# Reading a minibinder's interface with holo-[acyl-carrier-protein] synthase

The binder covers a surface made mostly of β-strands on holo-[acyl-carrier-protein] synthase from Hyphomicrobiales. Nonpolar side chains run across it, mixed with polar groups and bordered by charged ones. All structures and binding effects described here come from computation, and none has been measured.

Target sequence: MIIGVGTDIHELERTADAIKRRGIGYLERLFTVNEIAAGKNRRDAAGFFARRFAAKEACAKALGTGITGRVNWHDIEITRDGPGAPKIALSGGALQRARRLAPKCTEIHAHVSLATARGLCVAVVVLEARPVWCDQSL

Starting binder, 64 residues: MTREEMIKKLSPENQKIIRKLMKKFSDEEIKEMFLEMLNQLEKEEKKKKFLEIVKPFMEYVEKQ

Modelled complex:
């Protein structure tokens, strides 16, 4: 079942400017170690991080909270180490929030879709609670 | 249906998104962008949820 949907739009130039002015400190504030390692030496680093920023914002909106004290940037990780669509891994406060939205005996999946053109990135995140077998008595 | 009437059918958040897109893209380009995003969502249930969000825009473009 779908338990949330969120959208976001982000200007790539904002990310490019932030990286130029603030460097690694900006990246460390918003992105996980894995995300930074995947993107910092790319030719299109600004685009790489802008897409992940938009995805994190869209995910936080799908959770119904936005980025807050309990739902942090690092709790939402975008992974794409192989071919295919990017994936989202939730941890910490983001995962706890998703568990509160979801029925018991469900597996939570965060699905992301992205489009980038003319310096803009648009993201949609769909949160799914998928039924699973669990031995959870009442 | 006018453009403004279509925009008013969207959530306040999505009104801001669509207005930003319309500053840089034609209606047909935005339609193609949304179709690409729908295609990335592999299952019909997820496609339906995104389609509900963009439906007022898609209907508006088809009537022009």
């Amino acid at each position: 079942m779908i338990i949330g949907v969120g959208t976001d739009i982000h200007e790539l130039e904002r990310t490019a400017d932030a990286i130029k002015r603030r460097g690694i400190g900006y990246l460390e504030r918003l992105f996980t170690v894995n995300e930074i390692a995947a993107g910092k030496n790319r030719r299109d680093a600004a685009g790489f991080f802008a897409r992940r920023f938009a995805a994190k914002e869209a995910c936080a909106k799908a959770l119904g909270t936005g980025i807050t004290g309990r739902v942090n940037w690092h709790d939402i990780e975008i992974t794409r180490d192989g071919p295919g669509a990017p994936k989202i891994a939730l941890s910490g406060g983001a995962l706890q929030r998703a568990r509160r939205l979801a029925p018991k005996c469900t597996e939570i999946h965060a699905h992301v879709s992205l489009a980038t053109a003319r310096g803009l990135c648009v993201a949609v995140v769909v949160l799914e609670a998928r039924p699973v077998w669990c031995d959870q008595s009442l | 249906m006018t453009r403004e009437e279509m925009i008013k059918k969207l959530s306040p958040e999505n009104q801001k998104i669509i207005r930003k897109l319309m500053k840089k893209f034609s209606d047909e380009e935005i339609k193609e962008m949304f179709l690409e995003m729908l295609n990335q969502l592999e299952k019909e249930e997820k496609k339906k949820k995104f389609l509900e969000i963009v439906k007022p825009f898609m209907e508006y473009v088809e009537k022009q």

The binder's helix 2 lies over the target's T7 to I9, helix 3 crosses S113 to A115, and helix 4 reaches I2, H111 and V126. Each candidate carries swaps in the binder and is compared with the parent, the best design so far.

## Around the target's H111, I2 and I9

What does E to P at position 42, in the loop before helix 4, do?

Result: The candidate is a poorer predicted binder. E42 has no lasting target contact, whereas proline rests against the target's H111. The binder's K46 loses its hydrogen bond to that histidine and pairs with the target's E128. These exchanges do not clearly explain the decline.

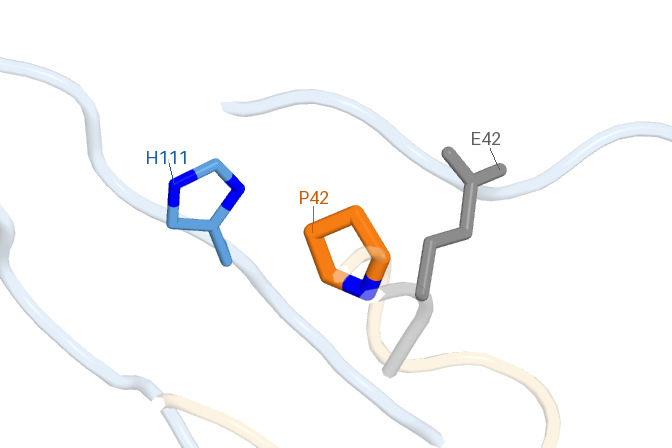
E to P at position 42 beside the target's H111, with the old side chain gray, the new one orange and target residues blue. The close-ups each come from a single predicted structure, whose polar contacts are dashed; only those that persist from model to model count as bonds in the text.

How do E to D at position 45 and K to E at position 46, both in helix 4, fare?

Result: They are predicted to impair binding severely, and no reliable placement emerges. In the parent, E45 touches the target's I2, while K46 meets H111 and V126. Shortening one side chain could cost packing, and making the other acidic could repel the target's E128.

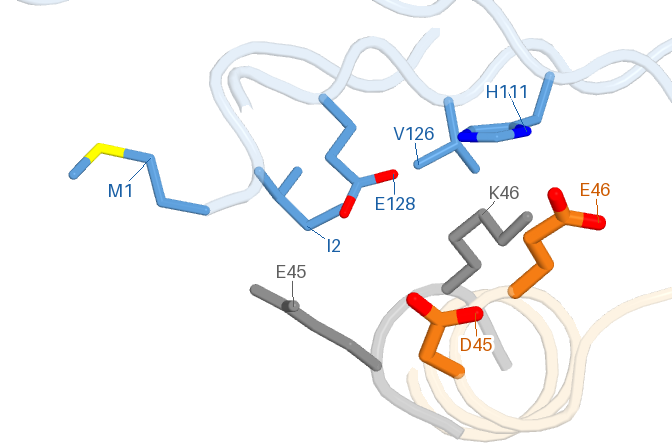
E to D at position 45 and K to E at position 46, with the target's I2, H111, V126 and E128.

What follows from K to R at position 20, in helix 2, with F to V at position 50, in helix 4?

Result: The modelled interaction gets weaker. The new residues keep the old partners, the target's I9 and V124 respectively, but the binder's K24 and K46 lose hydrogen bonds. Valine may fill less space than phenylalanine, though neither swap is tested alone.

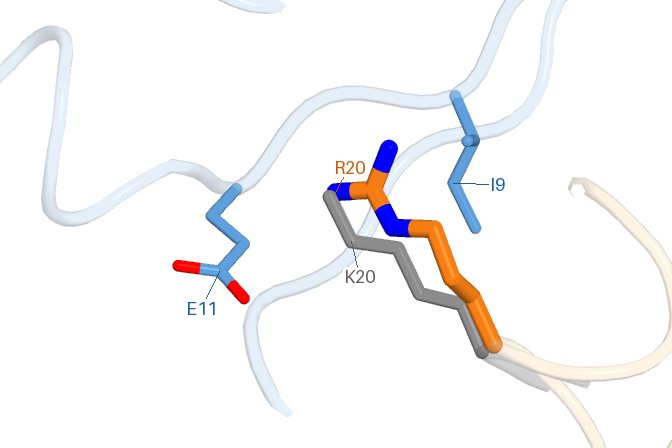
K to R at position 20, near the target's I9 and E11.

What about E to W at position 45 alone?

Result: This swap is expected to reduce affinity sharply. Tryptophan removes an acid close to the target's E128, yet the binder's position becomes uncertain. The large ring may not fit where glutamate lies against the target's I2.

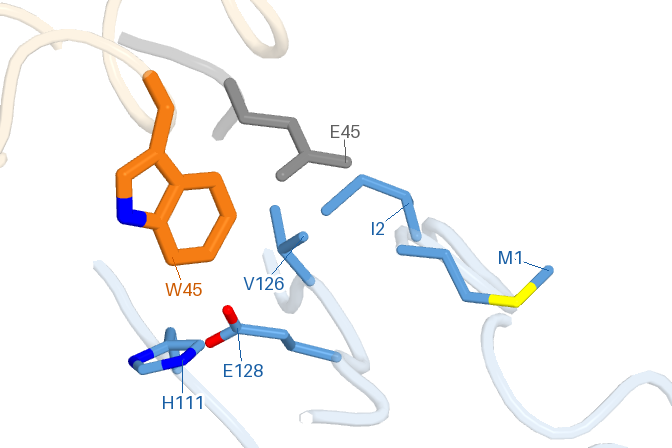
E to W at position 45, with the target's M1, I2, H111, V126 and E128.

## The flanks of the sheet

How does F to Y at position 25, in the loop after helix 2, affect the design?

Result: The candidate is a much poorer predicted binder. F25 lies against the target's A117 and R118, whereas tyrosine hydrogen-bonds to the R118 backbone. The binder moves, and helix 2 loses contacts with the target's T7 and K61. Accommodating the added hydroxyl may cost more than its bond returns.

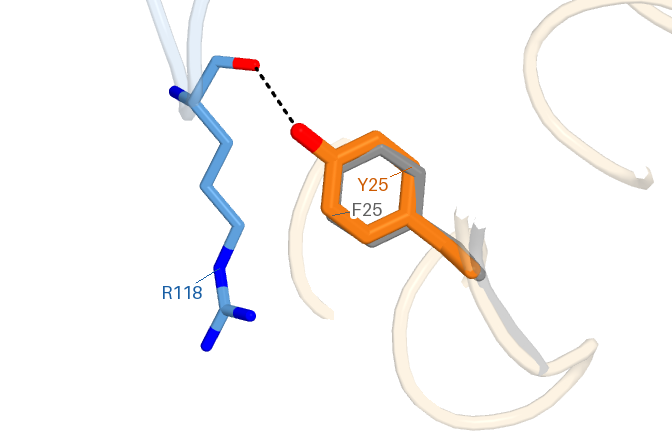
F to Y at position 25 beside the target's R118, with the two binders overlaid.

What happens with K to N at position 49, in helix 4?

Result: The modelled interaction gets far weaker, with no dependable binding arrangement. Lysine's long hydrocarbon stem touches the target's I2, and the short, polar asparagine probably cannot replace it.

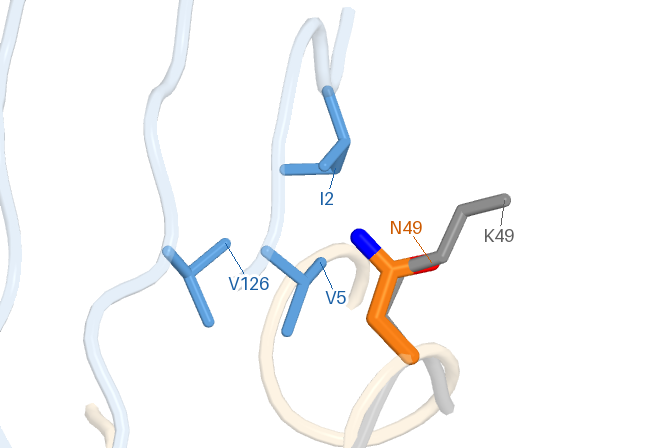
K to N at position 49, overlaid on the parent complex near the target's I2, V5 and V126.

Where does I to L at position 17, in helix 2, lead when joined by E to F at position 45?

Result: The pair is predicted to impair binding greatly, leaving the placement unresolved. The parent's I17 fits against the target's T7, D8 and I9, and leucine branches differently. Phenylalanine again puts a ring by the target's I2. Either could be responsible.

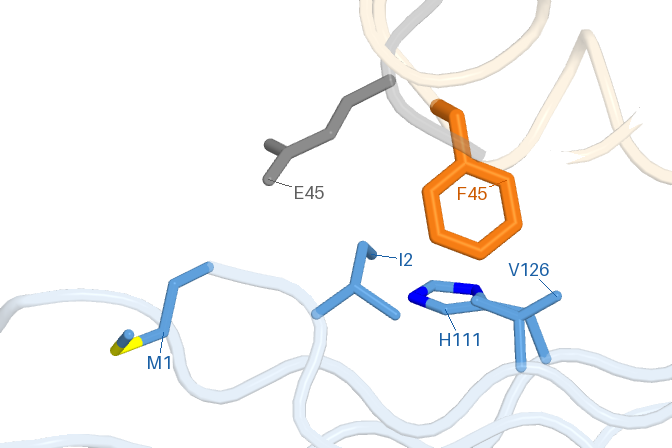
E to F at position 45, overlaid on the parent complex near the target's M1, I2, H111 and V126.

What comes of N to E at position 14 with I to S at position 17, both in helix 2?

Result: A large drop in affinity is expected, and the model finds no convincing fit. N14 hydrogen-bonds to the target's T7, and glutamate cannot donate such a bond as an amide can. Serine also lacks isoleucine's nonpolar bulk, so both swaps may loosen this patch.

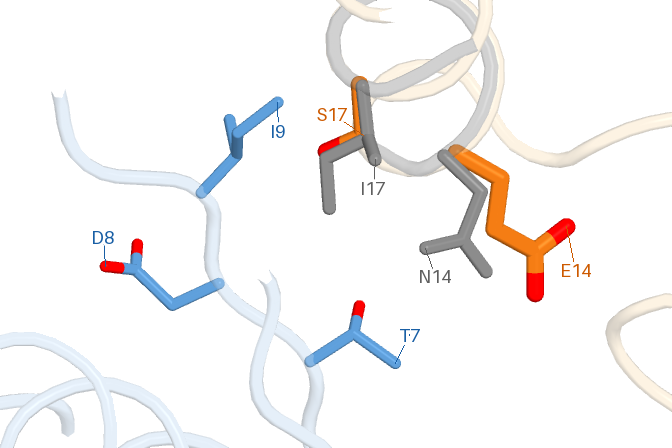
N to E at position 14 and I to S at position 17, overlaid on the parent complex at the target's T7, D8 and I9.

How does K to S at position 24, late in helix 2, turn out?

Result: Predicted binding is much poorer, and the binder has no well-defined position. K24 hydrogen-bonds with the target's R118 and lies along L120. Serine is probably too short to cover that leucine.

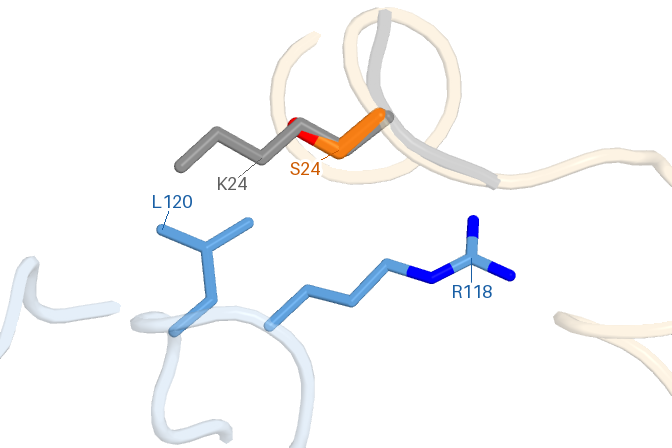
K to S at position 24, overlaid on the parent complex near the target's R118 and L120.

What does F to L at position 25 bring?

Result: The candidate is a far better predicted binder and becomes the parent. Leucine keeps contact with the target's R118 but leaves A117, while the binder's M33 now reaches A117 and V122. The gain comes despite K24 losing its hydrogen bonds to R118 and I53 leaving the target's V5. A smaller nonpolar residue than phenylalanine or tyrosine may let helix 3 settle closer.

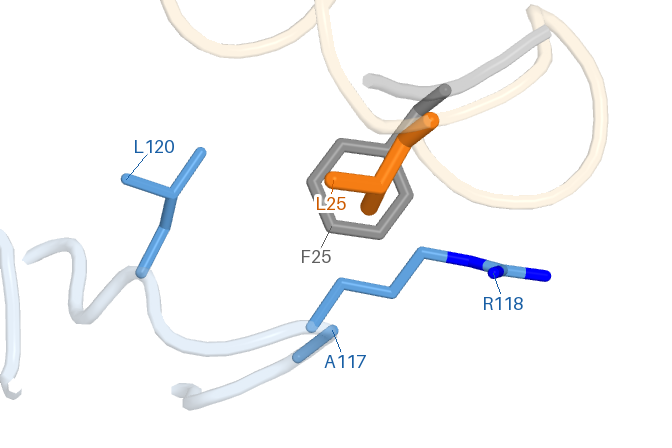
F to L at position 25, with the target's A117, R118 and L120.

## Across the strands bearing S113 and V124

What is the effect of F to I at position 50?

Result: The modelled interaction gets weaker. Isoleucine still touches the target's V124, but the binder's K46 loses V126, and a new salt bridge from K20 to the target's E11 does not compensate. Together with the earlier valine candidate, this suggests that a ring fills the space better.

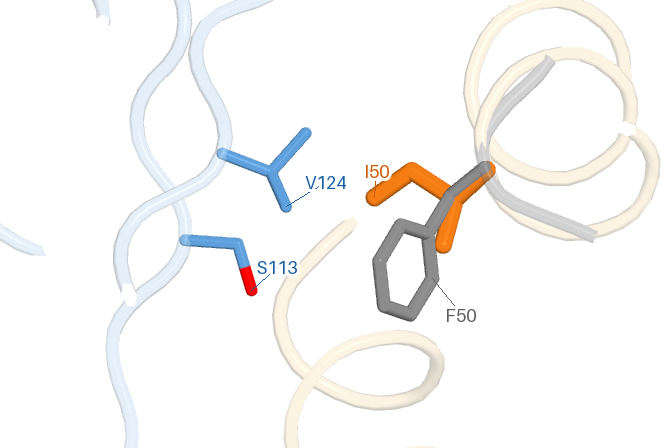
F to I at position 50, near the target's S113 and V124.

How does E to P at position 42 fare alongside K to V at position 46?

Result: The pair is expected to enhance affinity, and both swaps carry forward. Proline again meets the target's H111. Valine keeps lysine's contacts with H111 and V126 without placing a positive charge near R130. The binder's K43 gains a salt bridge to E128, and K49 reaches V126. Charge relief may help, but valine is never tested alone, and proline's solo test used an earlier parent.

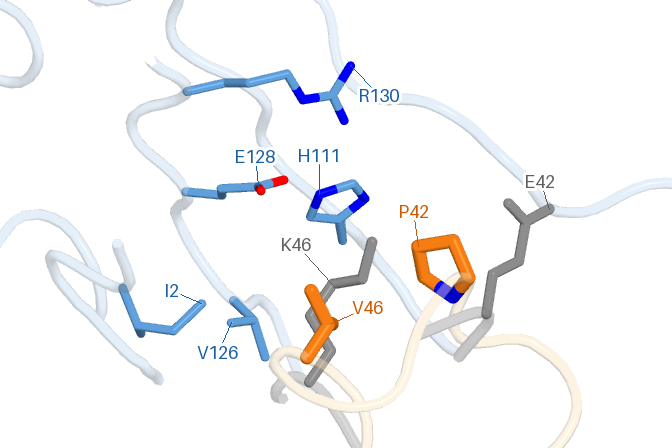
E to P at position 42 and K to V at position 46, with the target's H111, V126, E128 and R130.

What does Q to S at position 40, in helix 3, change?

Result: It is predicted to impair binding substantially. Glutamine hydrogen-bonds to the target's S113 and the L114 backbone, whereas serine bonds to H111. The binder slides, with N14 and I17 leaving the target's T7 and the binder's F57 arriving there. Glutamine's reach seems to hold the alignment.

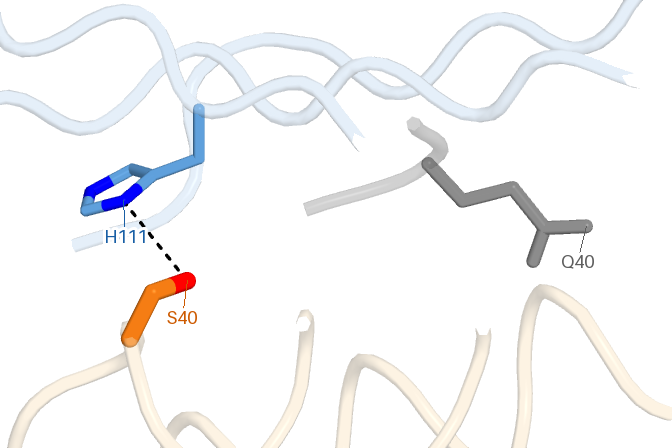
Q to S at position 40 beside the target's H111, with the two binders overlaid.

What about E to Q at position 13 with L to E at position 21, both in helix 2?

Result: This candidate is a far poorer predicted binder. The parent's E13 forms a salt bridge with the target's K61, and L21 covers I9 and V122. Neither replacement holds a contact, and the binder shifts. Losing the ion pair and bringing an acid to a nonpolar patch are both plausible causes.

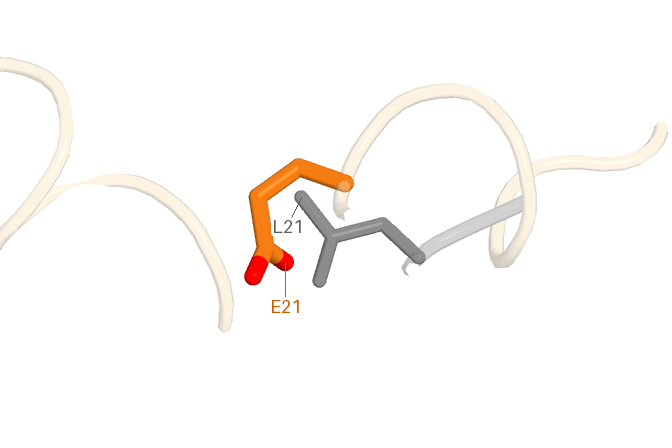
L to E at position 21 in overlaid binders, with no target residue near enough to draw.

How do L to Y at position 41, in the loop after helix 3, and F to Y at position 50 perform together?

Result: Predicted binding is about the same, so the parent stays. L41 touches only the target's S113. Tyrosine extends to H111, V112 and V126 and hydrogen-bonds to S113 and the V124 backbone, while Y50 keeps its predecessor's contact with V124. The binder's M37 and Q40 lose hydrogen bonds to S113, which may cancel the gains.

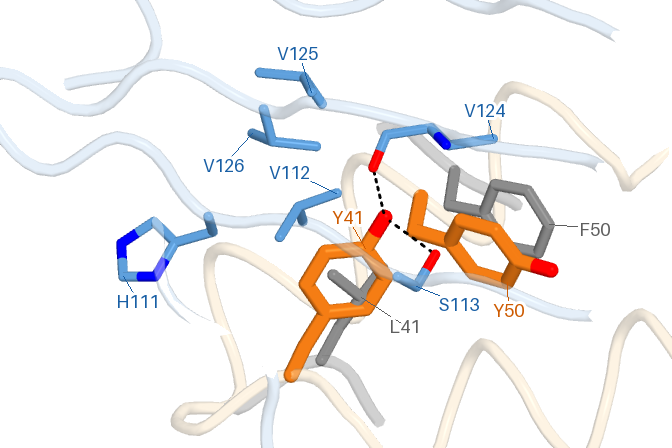
L to Y at position 41 and F to Y at position 50, with the target's H111 to S113 and V124 to V126.

What follows from L to F at position 25 with M to Q at position 33, in helix 3?

Result: The modelled interaction gets much weaker. The restored phenylalanine lacks leucine's contact with the target's R118. Glutamine touches T116, giving up methionine's nonpolar partners A115, A117 and V122, and helix 2 slips off T7. Since leucine already outperforms phenylalanine here, glutamine's share is unclear.

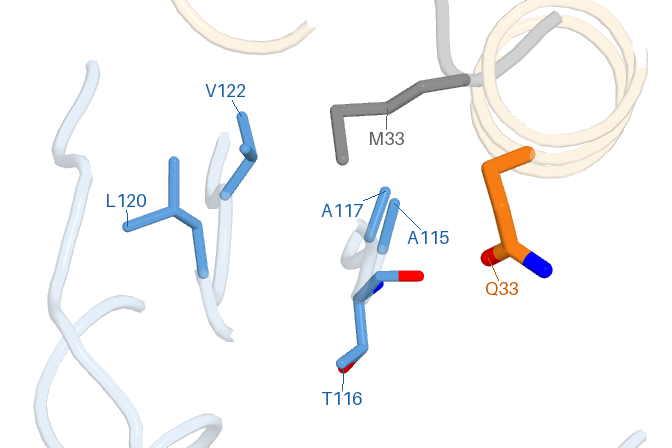
M to Q at position 33, with the target's A115, T116, A117, L120 and V122.

And what does L to Y at position 41 do by itself?

Result: It is expected to reduce affinity greatly. The binder adopts a different placement, in which tyrosine keeps no stable target contact, even with leucine's partner S113. Y41 therefore seems tolerable only with Y50, for reasons the contacts do not reveal.

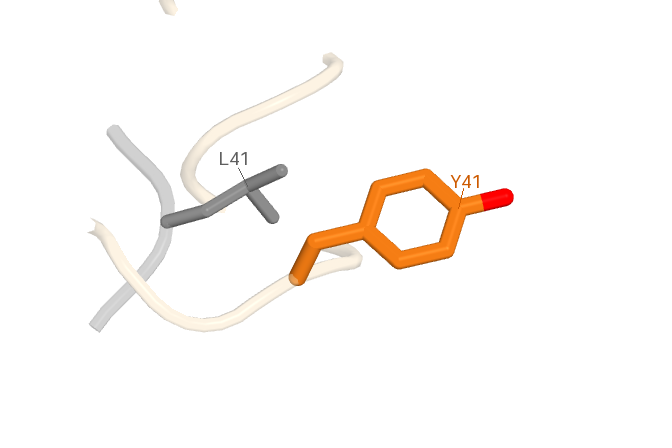
L to Y at position 41 in overlaid binders, with no target residue near enough to draw.

## The whole interface

The best design combines F to L at position 25, E to P at position 42 and K to V at position 46. It is a far better predicted binder than the start, and its interface is modelled with confidence.

Final binder: MTREEMIKKLSPENQKIIRKLMKKLSDEEIKEMFLEMLNQLPKEEVKKKFLEIVKPFMEYVEKQ

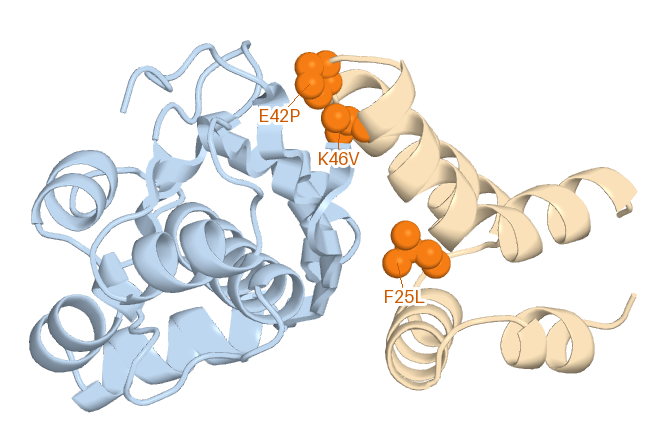
The final complex, with the target pale blue, the binder pale orange and the changed side chains as orange spheres.

The predictions favor nonpolar cover across the strands: the binder's I17 and L21 over the target's I9, M33 and M37 around A115 and V122, and an aromatic residue at position 50 over V124. Beside the target's R118, they prefer leucine at position 25 to either ring tried. At H111, they favor P42 and V46 together.

Polar groups appear to set the alignment, with Q40 bonding to the target's S113 and L114, N14 to T7, and E13 to K61. The evidence for N14, E13, I17, L21 and M33 comes only from paired swaps, and M37 is never varied. Long side chains suit positions 24 and 49, where lysines lie against the target's L120 and I2.

The models argue against shortening K24, Q40 or K49, placing a bulky ring at position 45, or introducing Y41 alone. Candidates with acids at position 21 or 46 also fare poorly, although each carries a second swap.